User: The target is a Nudix hydrolase domain-containing protein from Micromonosporaceae.

Target sequence: MPPTAGTVPLGCLAMNARVDTRIAGVILVDGAGRLLLQLRDGNTRVDPHRWCLPGGHVDEGEDFLAAAHRELGEETGLKVDELTLFTQELLPSAKFPGAVGEFAIFYAATDATDEDVVCGEGAAMRFVDRAAVAGLEFGAAYAQVVPRFLASAQYQALVSA

Starting minibinder: QQEYTFATEEEMEETYERIVREFEEELEESGGEGRVLNLNLIFTYKGKTVSVVAPVSSVEQLENILELAFRILRKRAQ

This is the structural model for those sequences.
Amino acid sequence: MPPTAGTVPLGCLAMNARVDTRIAGVILVDGAGRLLLQLRDGNTRVDPHRWCLPGGHVDEGEDFLAAAHRELGEETGLKVDELTLFTQELLPSAKFPGAVGEFAIFYAATDATDEDVVCGEGAAMRFVDRAAVAGLEFGAAYAQVVPRFLASAQYQALVSA
Amino acid sequence: QQEYTFATEEEMEETYERIVREFEEELEESGGEGRVLNLNLIFTYKGKTVSVVAPVSSVEQLENILELAFRILRKRAQ
Repeated sequence: MPPTAGTVPLGCLAMNARVDTRIAGVILVDGAGRLLLQLRDGNTRVDPHRWCLPGGHVDEGEDFLAAAHRELGEETGLKVDELTLFTQELLPSAKFPGAVGEFAIFYAATDATDEDVVCGEGAAMRFVDRAAVAGLEFGAAYAQVVPRFLASAQYQALVSA
Repeated sequence: QQEYTFATEEEMEETYERIVREFEEELEESGGEGRVLNLNLIFTYKGKTVSVVAPVSSVEQLENILELAFRILRKRAQ
């Protein structure tokens, strides 16, 4: 028997779009297989003193890929020809307790080194060896994504090339 | 990780109700102490996907997450 008139779709009654957090992040992988990671300082309301990826909110009129390129340039001074999507997921957001946001995480190989990075904001930004990643305290979204990237075929393909 | 593939909107609704019911049962079994359950869900409809990786601690939070995920999934499937 239908439990109700078959018309209790959760989406039909949610008339207004909630304001959703949309974040683009970038994982750059250097020639030694290290990841460019950012340590946030205490002056941010989101994940202070935690490790994260270069990235930020998607601006009005911008898609995730464009935001990823823009944020990479703004925060690191680095540019890459192409960014490839690793994953796009609903992940924990610090916007309010229990919030999720839509994150798109891109990746690319780079010839850059720590000396090439122009750190704009935050306490630090550097290429971190994969063996050291497990010891870092990440913002909640990045704690979900970074270990999966390191275990992925995409990462293996980059470091094997 | 739990994967759900839908052929119809009706299946999506039935799955919503099942997920919520199973979560309520999990909370009851844990004594209602505000335990955090970690979602790791993939939803597929008409070849499009939405993934959710997030902790949940209440039925209301779960319902909000599912509503958002399915709204995005429907839009992608259009």

All structures and binding changes here are predicted by a computational model, not measured.

What happens with the binder substitutions S51A, L68E and R74E?

Reply: On the binder's third strand, S51 touches target E89 and forms a backbone hydrogen bond with target L90. On its second helix, L68 rests against L90, and R74 grazes target L10 and G11. The mutant is a far poorer predicted binder, with no reliable placement on the target. A charge facing the hydrophobic L90 is a plausible cause, though the other substitutions may contribute.

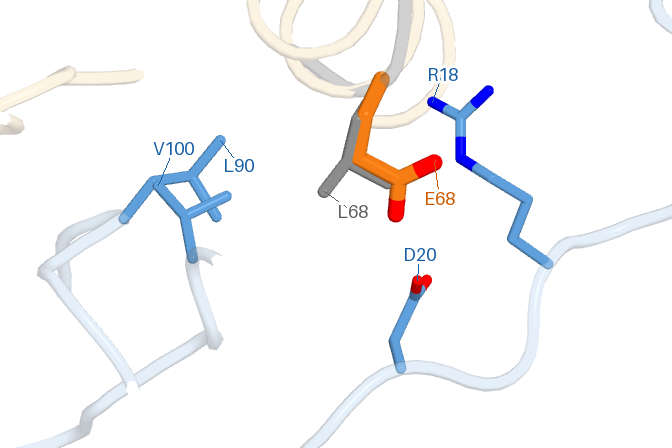
L68E laid onto the parent's pose near target D20, L90 and V100, with the old side chain gray, the new one orange and target residues blue. Each close-up shows one of several predicted models, with close polar atoms joined by dashes; the text follows the consensus of the predictions, so the two can differ.

User: What about L68N, A69M and F70Y?

Reply: All are on the second helix, where L68 contacts target L90, A69 brushes it, and F70 lies against target L10. Computed binding goes down sharply, and the pose is uncertain. Polar asparagine probably covers L90 poorly, and methionine may crowd it.

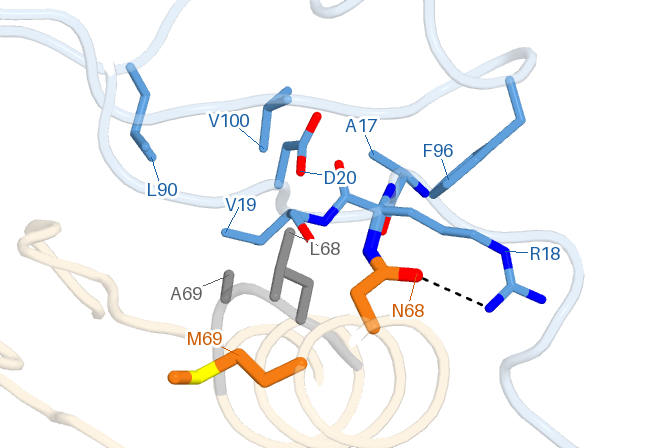
L68N and A69M near target D20, L90, F96 and V100.

User: And P55A with L68S?

Reply: P55, in the loop after the third strand, meets target P92, while L68 meets target L90. The pair is predicted to weaken binding greatly, and no dependable pose emerges. Both replacements are smaller, so hydrophobic contact may be lost in both places.

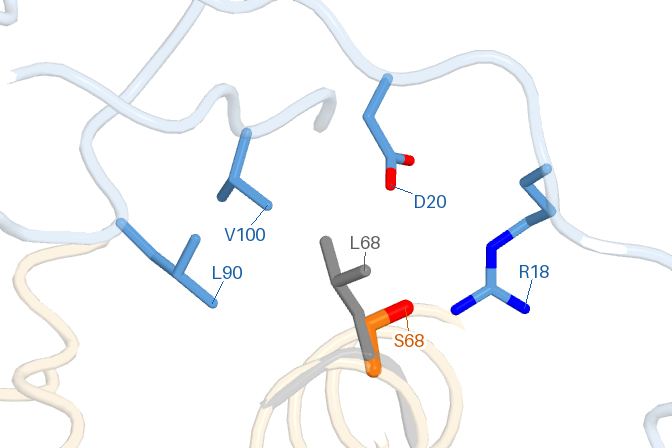
L68S laid onto the parent's pose near target D20, L90 and V100.

User: How do S51L and F70Y fare?

Reply: S51 sits against target E89 and bonds to the backbone of target L90, and F70 touches target L10. Predicted affinity falls steeply. With the placement unresolved, contacts cannot explain why. Leucine may suit the acidic E89 poorly, or tyrosine's hydroxyl may be unwelcome near L10.

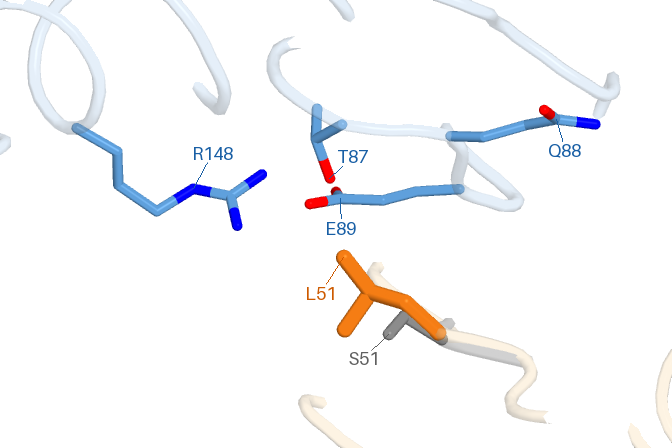
S51L laid onto the parent's pose near target Q88, E89 and R148.

User: What do V52I, L68G and I72M do?

Reply: V52 on the strand and L68 and I72 on the helix all converge on target L90. This combination is predicted to impair binding severely, leaving the pose in doubt. Glycine removes a side chain from that cluster and tends to destabilize helices, making it the likeliest suspect.

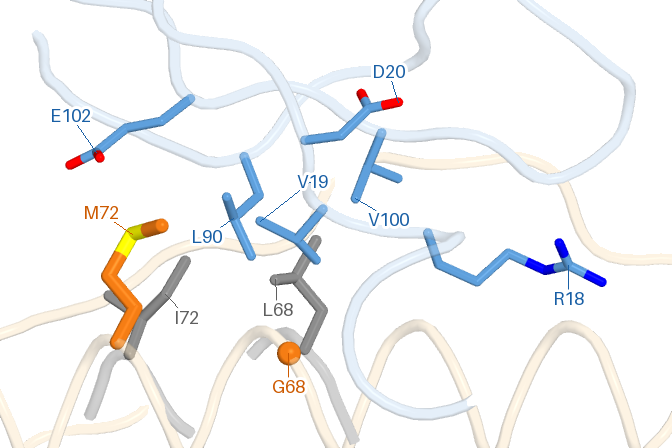
I72M and L68G near target L90, V100 and E102.

User: What comes of Y16L and Q61T?

Reply: Y16, on the first helix, has no consistent target contact, and Q61, on the second, touches target G98. The mutant is a poorer predicted binder and cannot be placed reliably. Threonine may be a bad fit against the G98 loop, or losing tyrosine may disturb the binder's own fold.

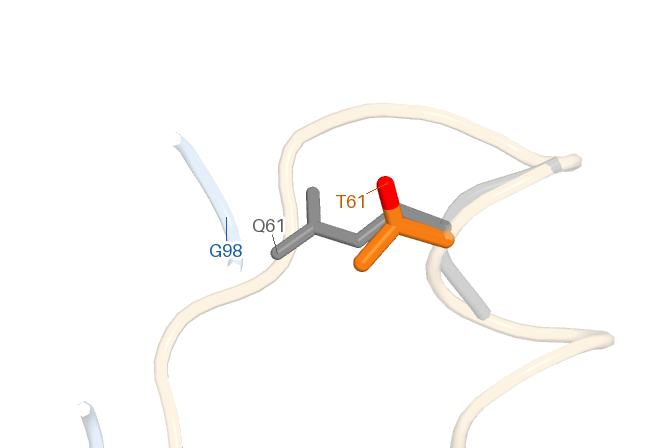
Q61T laid onto the parent's pose near target G98.

User: And E13D with E67L?

Reply: E13, on the first helix, skims target G6, while E67, on the second, contacts target L10. Computed binding goes down. D13 now brushes L10, and L67 lies against target L10, L13 and A14. Those hydrophobic contacts look suitable, so they do not explain the loss.

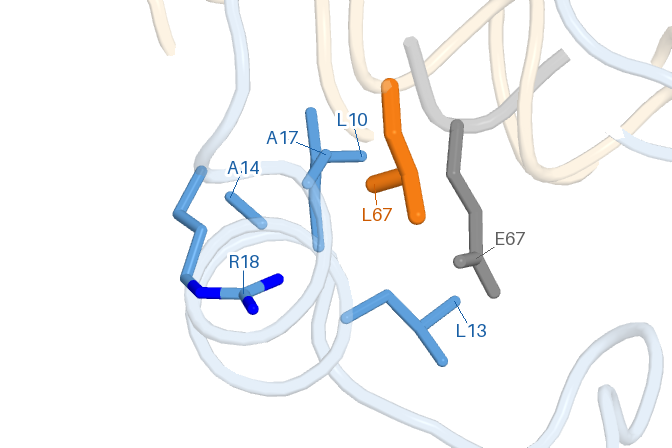
E67L near target L10, L13 and A14.

User: What is the effect of E13A, E67R and F70W?

Reply: E13 lightly touches target G6, and E67 and F70 both meet target L10. Predicted affinity falls, and the binder's position is unclear. Arginine could be repelled by the nearby target R18, or tryptophan could be too bulky.

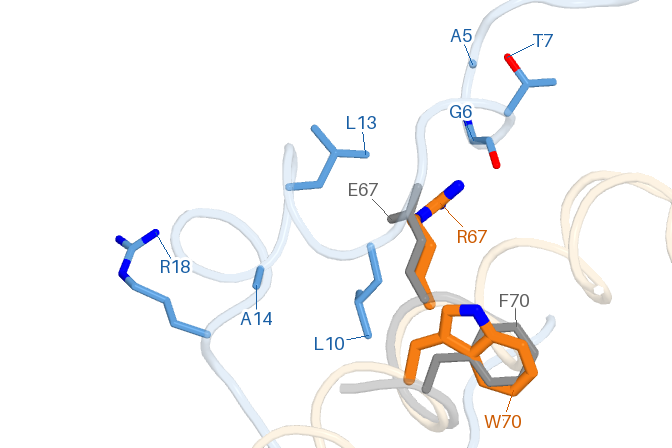
E67R and F70W near target G6, L10 and R18.

User: How about F6A and L68R?

Reply: F6, on the first strand, makes no lasting target contact, whereas L68 leans on target L90. Together they are predicted to weaken binding drastically, with no trustworthy pose. A positive charge may suit L90 no better than a negative one, though removing the phenylalanine ring could also loosen the binder's fold.

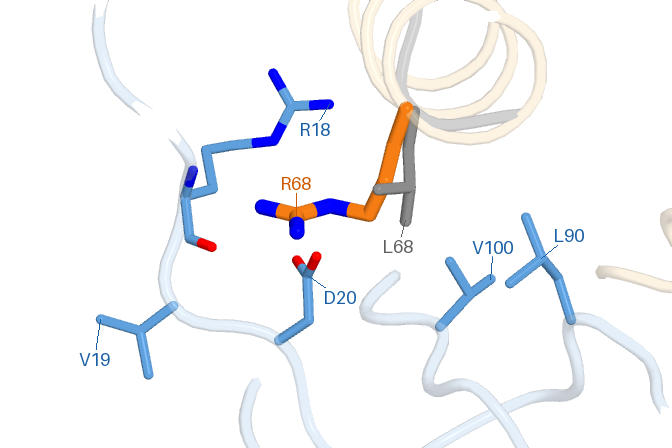
L68R laid onto the parent's pose near target R18, D20 and L90.

User: What happens with S51R and V53I?

Reply: Both strand residues form backbone hydrogen bonds with target L90. S51 also touches target E89, and V53 touches target L91 and Q144. The mutant is a better predicted binder and becomes the parent sequence. R51 and I53 keep all those contacts. Isoleucine may fill the space by L91 more fully, and arginine may complement the acidic E89, although no salt bridge appears and it sits near the like-charged target R148. Neither can be credited alone.

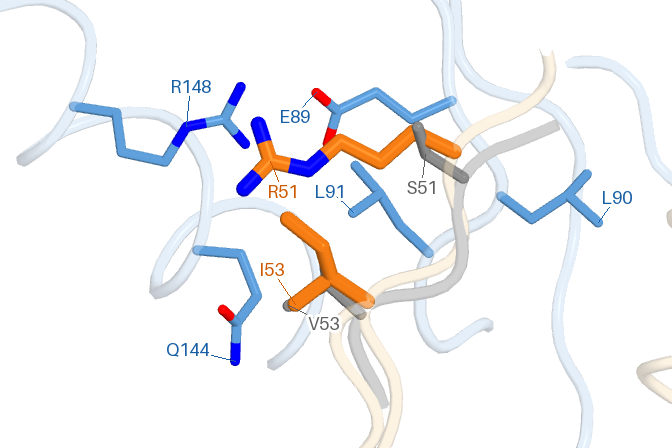
V53I and S51R near target E89, L90, L91, Q144 and R148.

User: On that parent, what do L68Y and R76N do?

Reply: L68 contacts target L90, and R76, on the same helix, forms a salt bridge with target E102. Computed binding goes down a long way. Y68 touches target V19, L90 and E102, hydrogen-bonding to the last, while N76 has no stable contact. The pose shifts: binder R51, A54 and N64 gain target R148, V100 and A17 respectively, but V50 and I72 lose L90, and A54 loses target P92. The new contacts apparently cannot offset the lost salt bridge and disturbed packing.

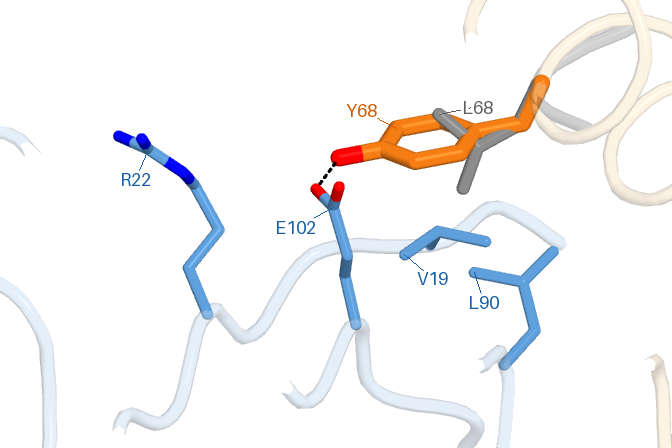
L68Y near target V19, L90 and E102, with the parent binder laid onto the new pose.

User: And A69T with I72L?

Reply: A69 just reaches target L90, and I72 sits firmly against it. The pair is predicted to impair binding. T69 now contacts L90, and L72 touches both L90 and target E102. However, binder L68 loses L90, and Q61 loses a hydrogen bond that the parent makes to the backbone of target G98. The new side chains may nudge the helix out of its fit.

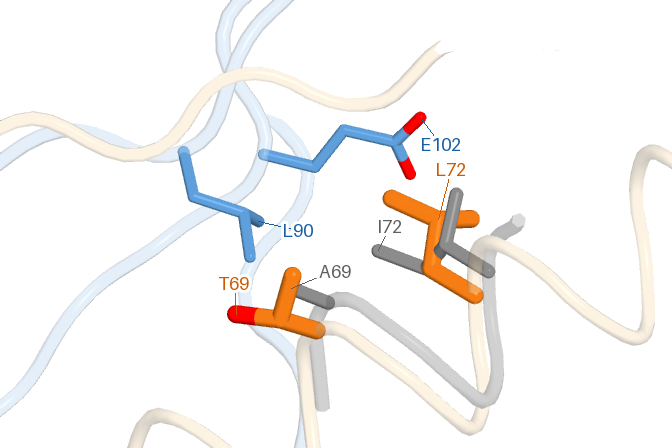
I72L and A69T near target L90 and E102.

User: What about E67D and L68E?

Reply: In this parent, E67 only grazes target A14, and L68 rests on target L90. Predicted affinity falls sharply, and no pose is well supported. As with the earlier L68E mutant, a carboxylate beside L90 and near the acidic target D20 is a likely cause.

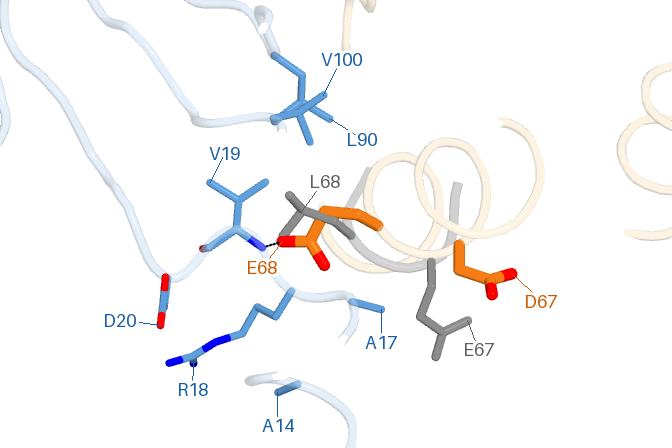
L68E and E67D near target A14, D20 and L90.

User: How do V50L and Q61N fare?

Reply: V50, on the third strand, touches target L90, while Q61 touches target G98 and hydrogen-bonds to its backbone. This mutant is predicted to strengthen binding and takes over as the parent sequence. L50 reaches target E89 as well as L90, and N61 keeps the hydrogen bond with a shorter amide. The pose shifts, so binder R76 gains a hydrogen bond to the backbone of target Q88 and A54 loosens from target P92. Leucine's reach and the new bond may account for the gain.

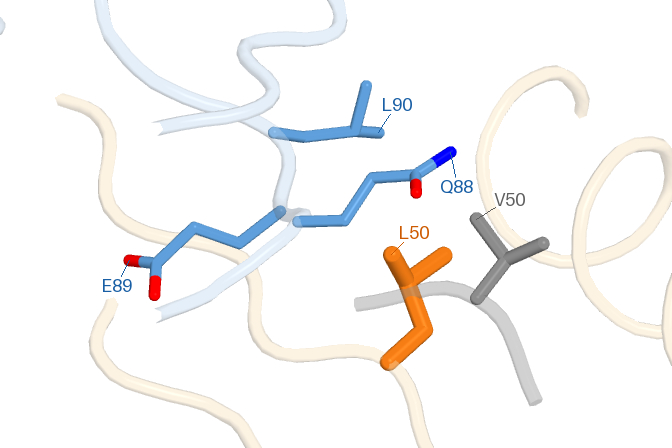
V50L near target Q88, E89 and L90.

User: What comes of A54F, N61R and I65S?

Reply: A54, on the third strand, brushes target P92 and V100. N61 bonds to the backbone of target G98, and I65, on the second helix, contacts V100. The result is a much poorer predicted binder with no credible placement. Phenylalanine and arginine may be too large here, and serine may be too small to cover V100.

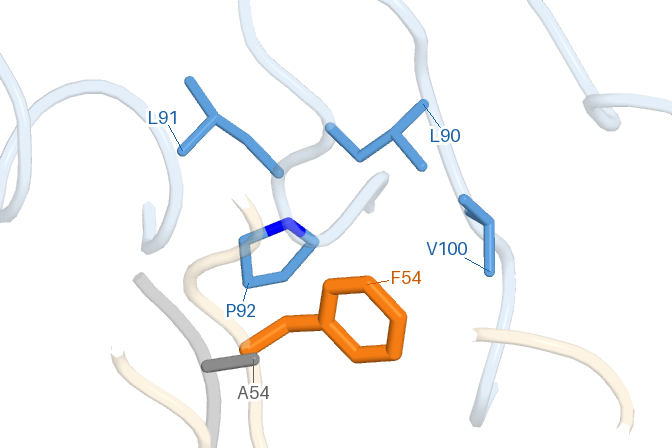
A54F near target L90, L91, P92 and V100.

User: And E17R with N38P?

Reply: Neither E17, on the first helix, nor N38, in a loop, contacts the target consistently. Computed binding is essentially unchanged, and the parent sequence stays. R17 and P38 also remain off the interface, which probably explains why a charge reversal and a proline are tolerated.

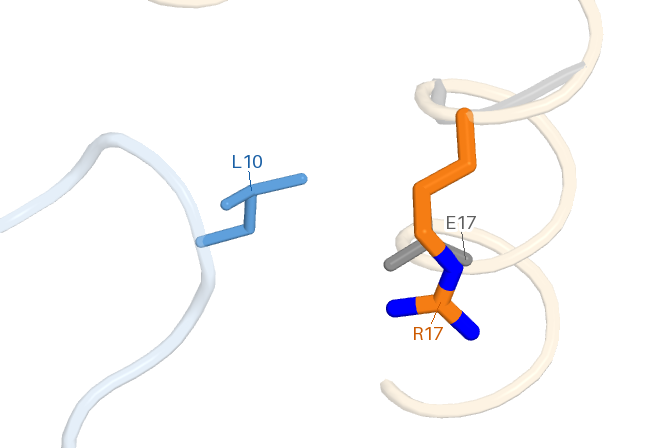
E17R and target L10, with the parent binder laid onto the new pose.

User: What do R35F, V56P and I65T do?

Reply: The loop residues R35 and V56 have no regular target contact, and I65 lies against target V100. Predicted affinity rises, and this becomes the parent sequence. F35 and P56 stay off the target, while T65 still meets V100, perhaps through the methyl group that serine lacks. The pose shifts: binder I53 gains target P92, and S57 touches target P97 and hydrogen-bonds to its backbone, though L50 loses target L90. Proline may hold the loop in a shape that presents S57, but its effect is not isolated.

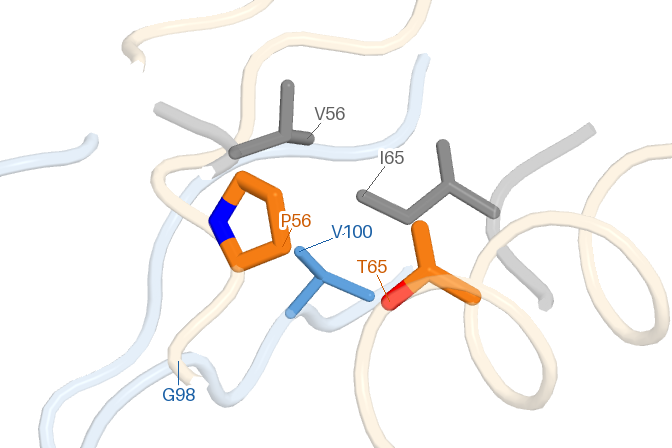
I65T and V56P near target G98 and V100.

User: What about F6M and A54T?

Reply: F6 is away from the interface, and A54 skims target V100. Predicted affinity stays about level, so neither substitution is carried forward. M6 makes no steady contact either, and T54 only grazes target G98 and V100. Position 54 seems to have room for a small side chain without gaining much from it.

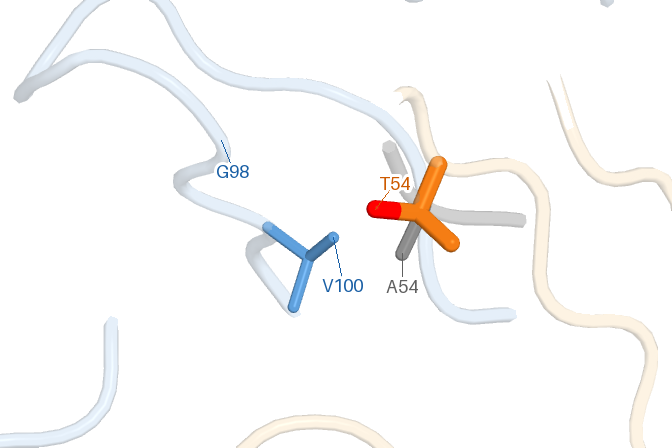
A54T near target G98 and V100.

User: Which design is best overall, and what does this target want from a binder?

Reply: The best carries R35F, V50L, S51R, V53I, V56P, Q61N and I65T. It is a far better predicted binder than the start, and its interface is modelled with confidence.

Final sequence: QQEYTFATEEEMEETYERIVREFEEELEESGGEGFVLNLNLIFTYKGKTLRVIAPPSSVENLENTLELAFRILRKRAQ

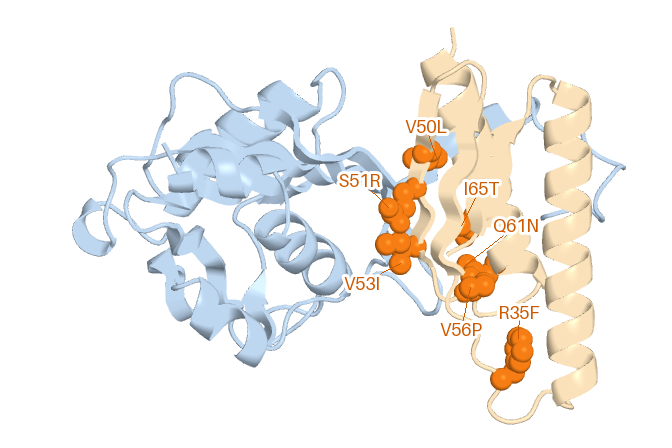
The final complex, with the target pale blue, the binder pale orange and side chains that differ from the start as orange spheres.

The predictions favor a binder strand running alongside target E89 to P92, held by backbone hydrogen bonds from positions 51 and 53 to target L90. On that strand they favor leucine at 50 and arginine at 51 against target E89, and a branched hydrophobic residue at 53 against target L91, P92 and Q144.

They also favor enclosing target L90 with the hydrophobic binder residues V52, L68 and I72. L68 looks especially important: every mutant replacing it, whether with a charged, polar, tiny or aromatic residue, is a far poorer predicted binder, although each also carries other substitutions.

Further along the target, the favored arrangement puts binder P55 against P92, a small hydrogen-bond donor at 57 by P97, a short amide at 61 by the G98 backbone, and threonine at 65 against V100. Positive charges complete the interface, with binder R71 forming a salt bridge to target D20, and R76 forming one to target E102 while bonding to the Q88 backbone.

The predictions argue against charge or lost bulk beside target L90, and more tentatively against large side chains at binder 54 and 61, replacing F70 or giving up R76. Extra hydrophobic contact with target L10 to A14 shows no predicted benefit in the mutant that makes it.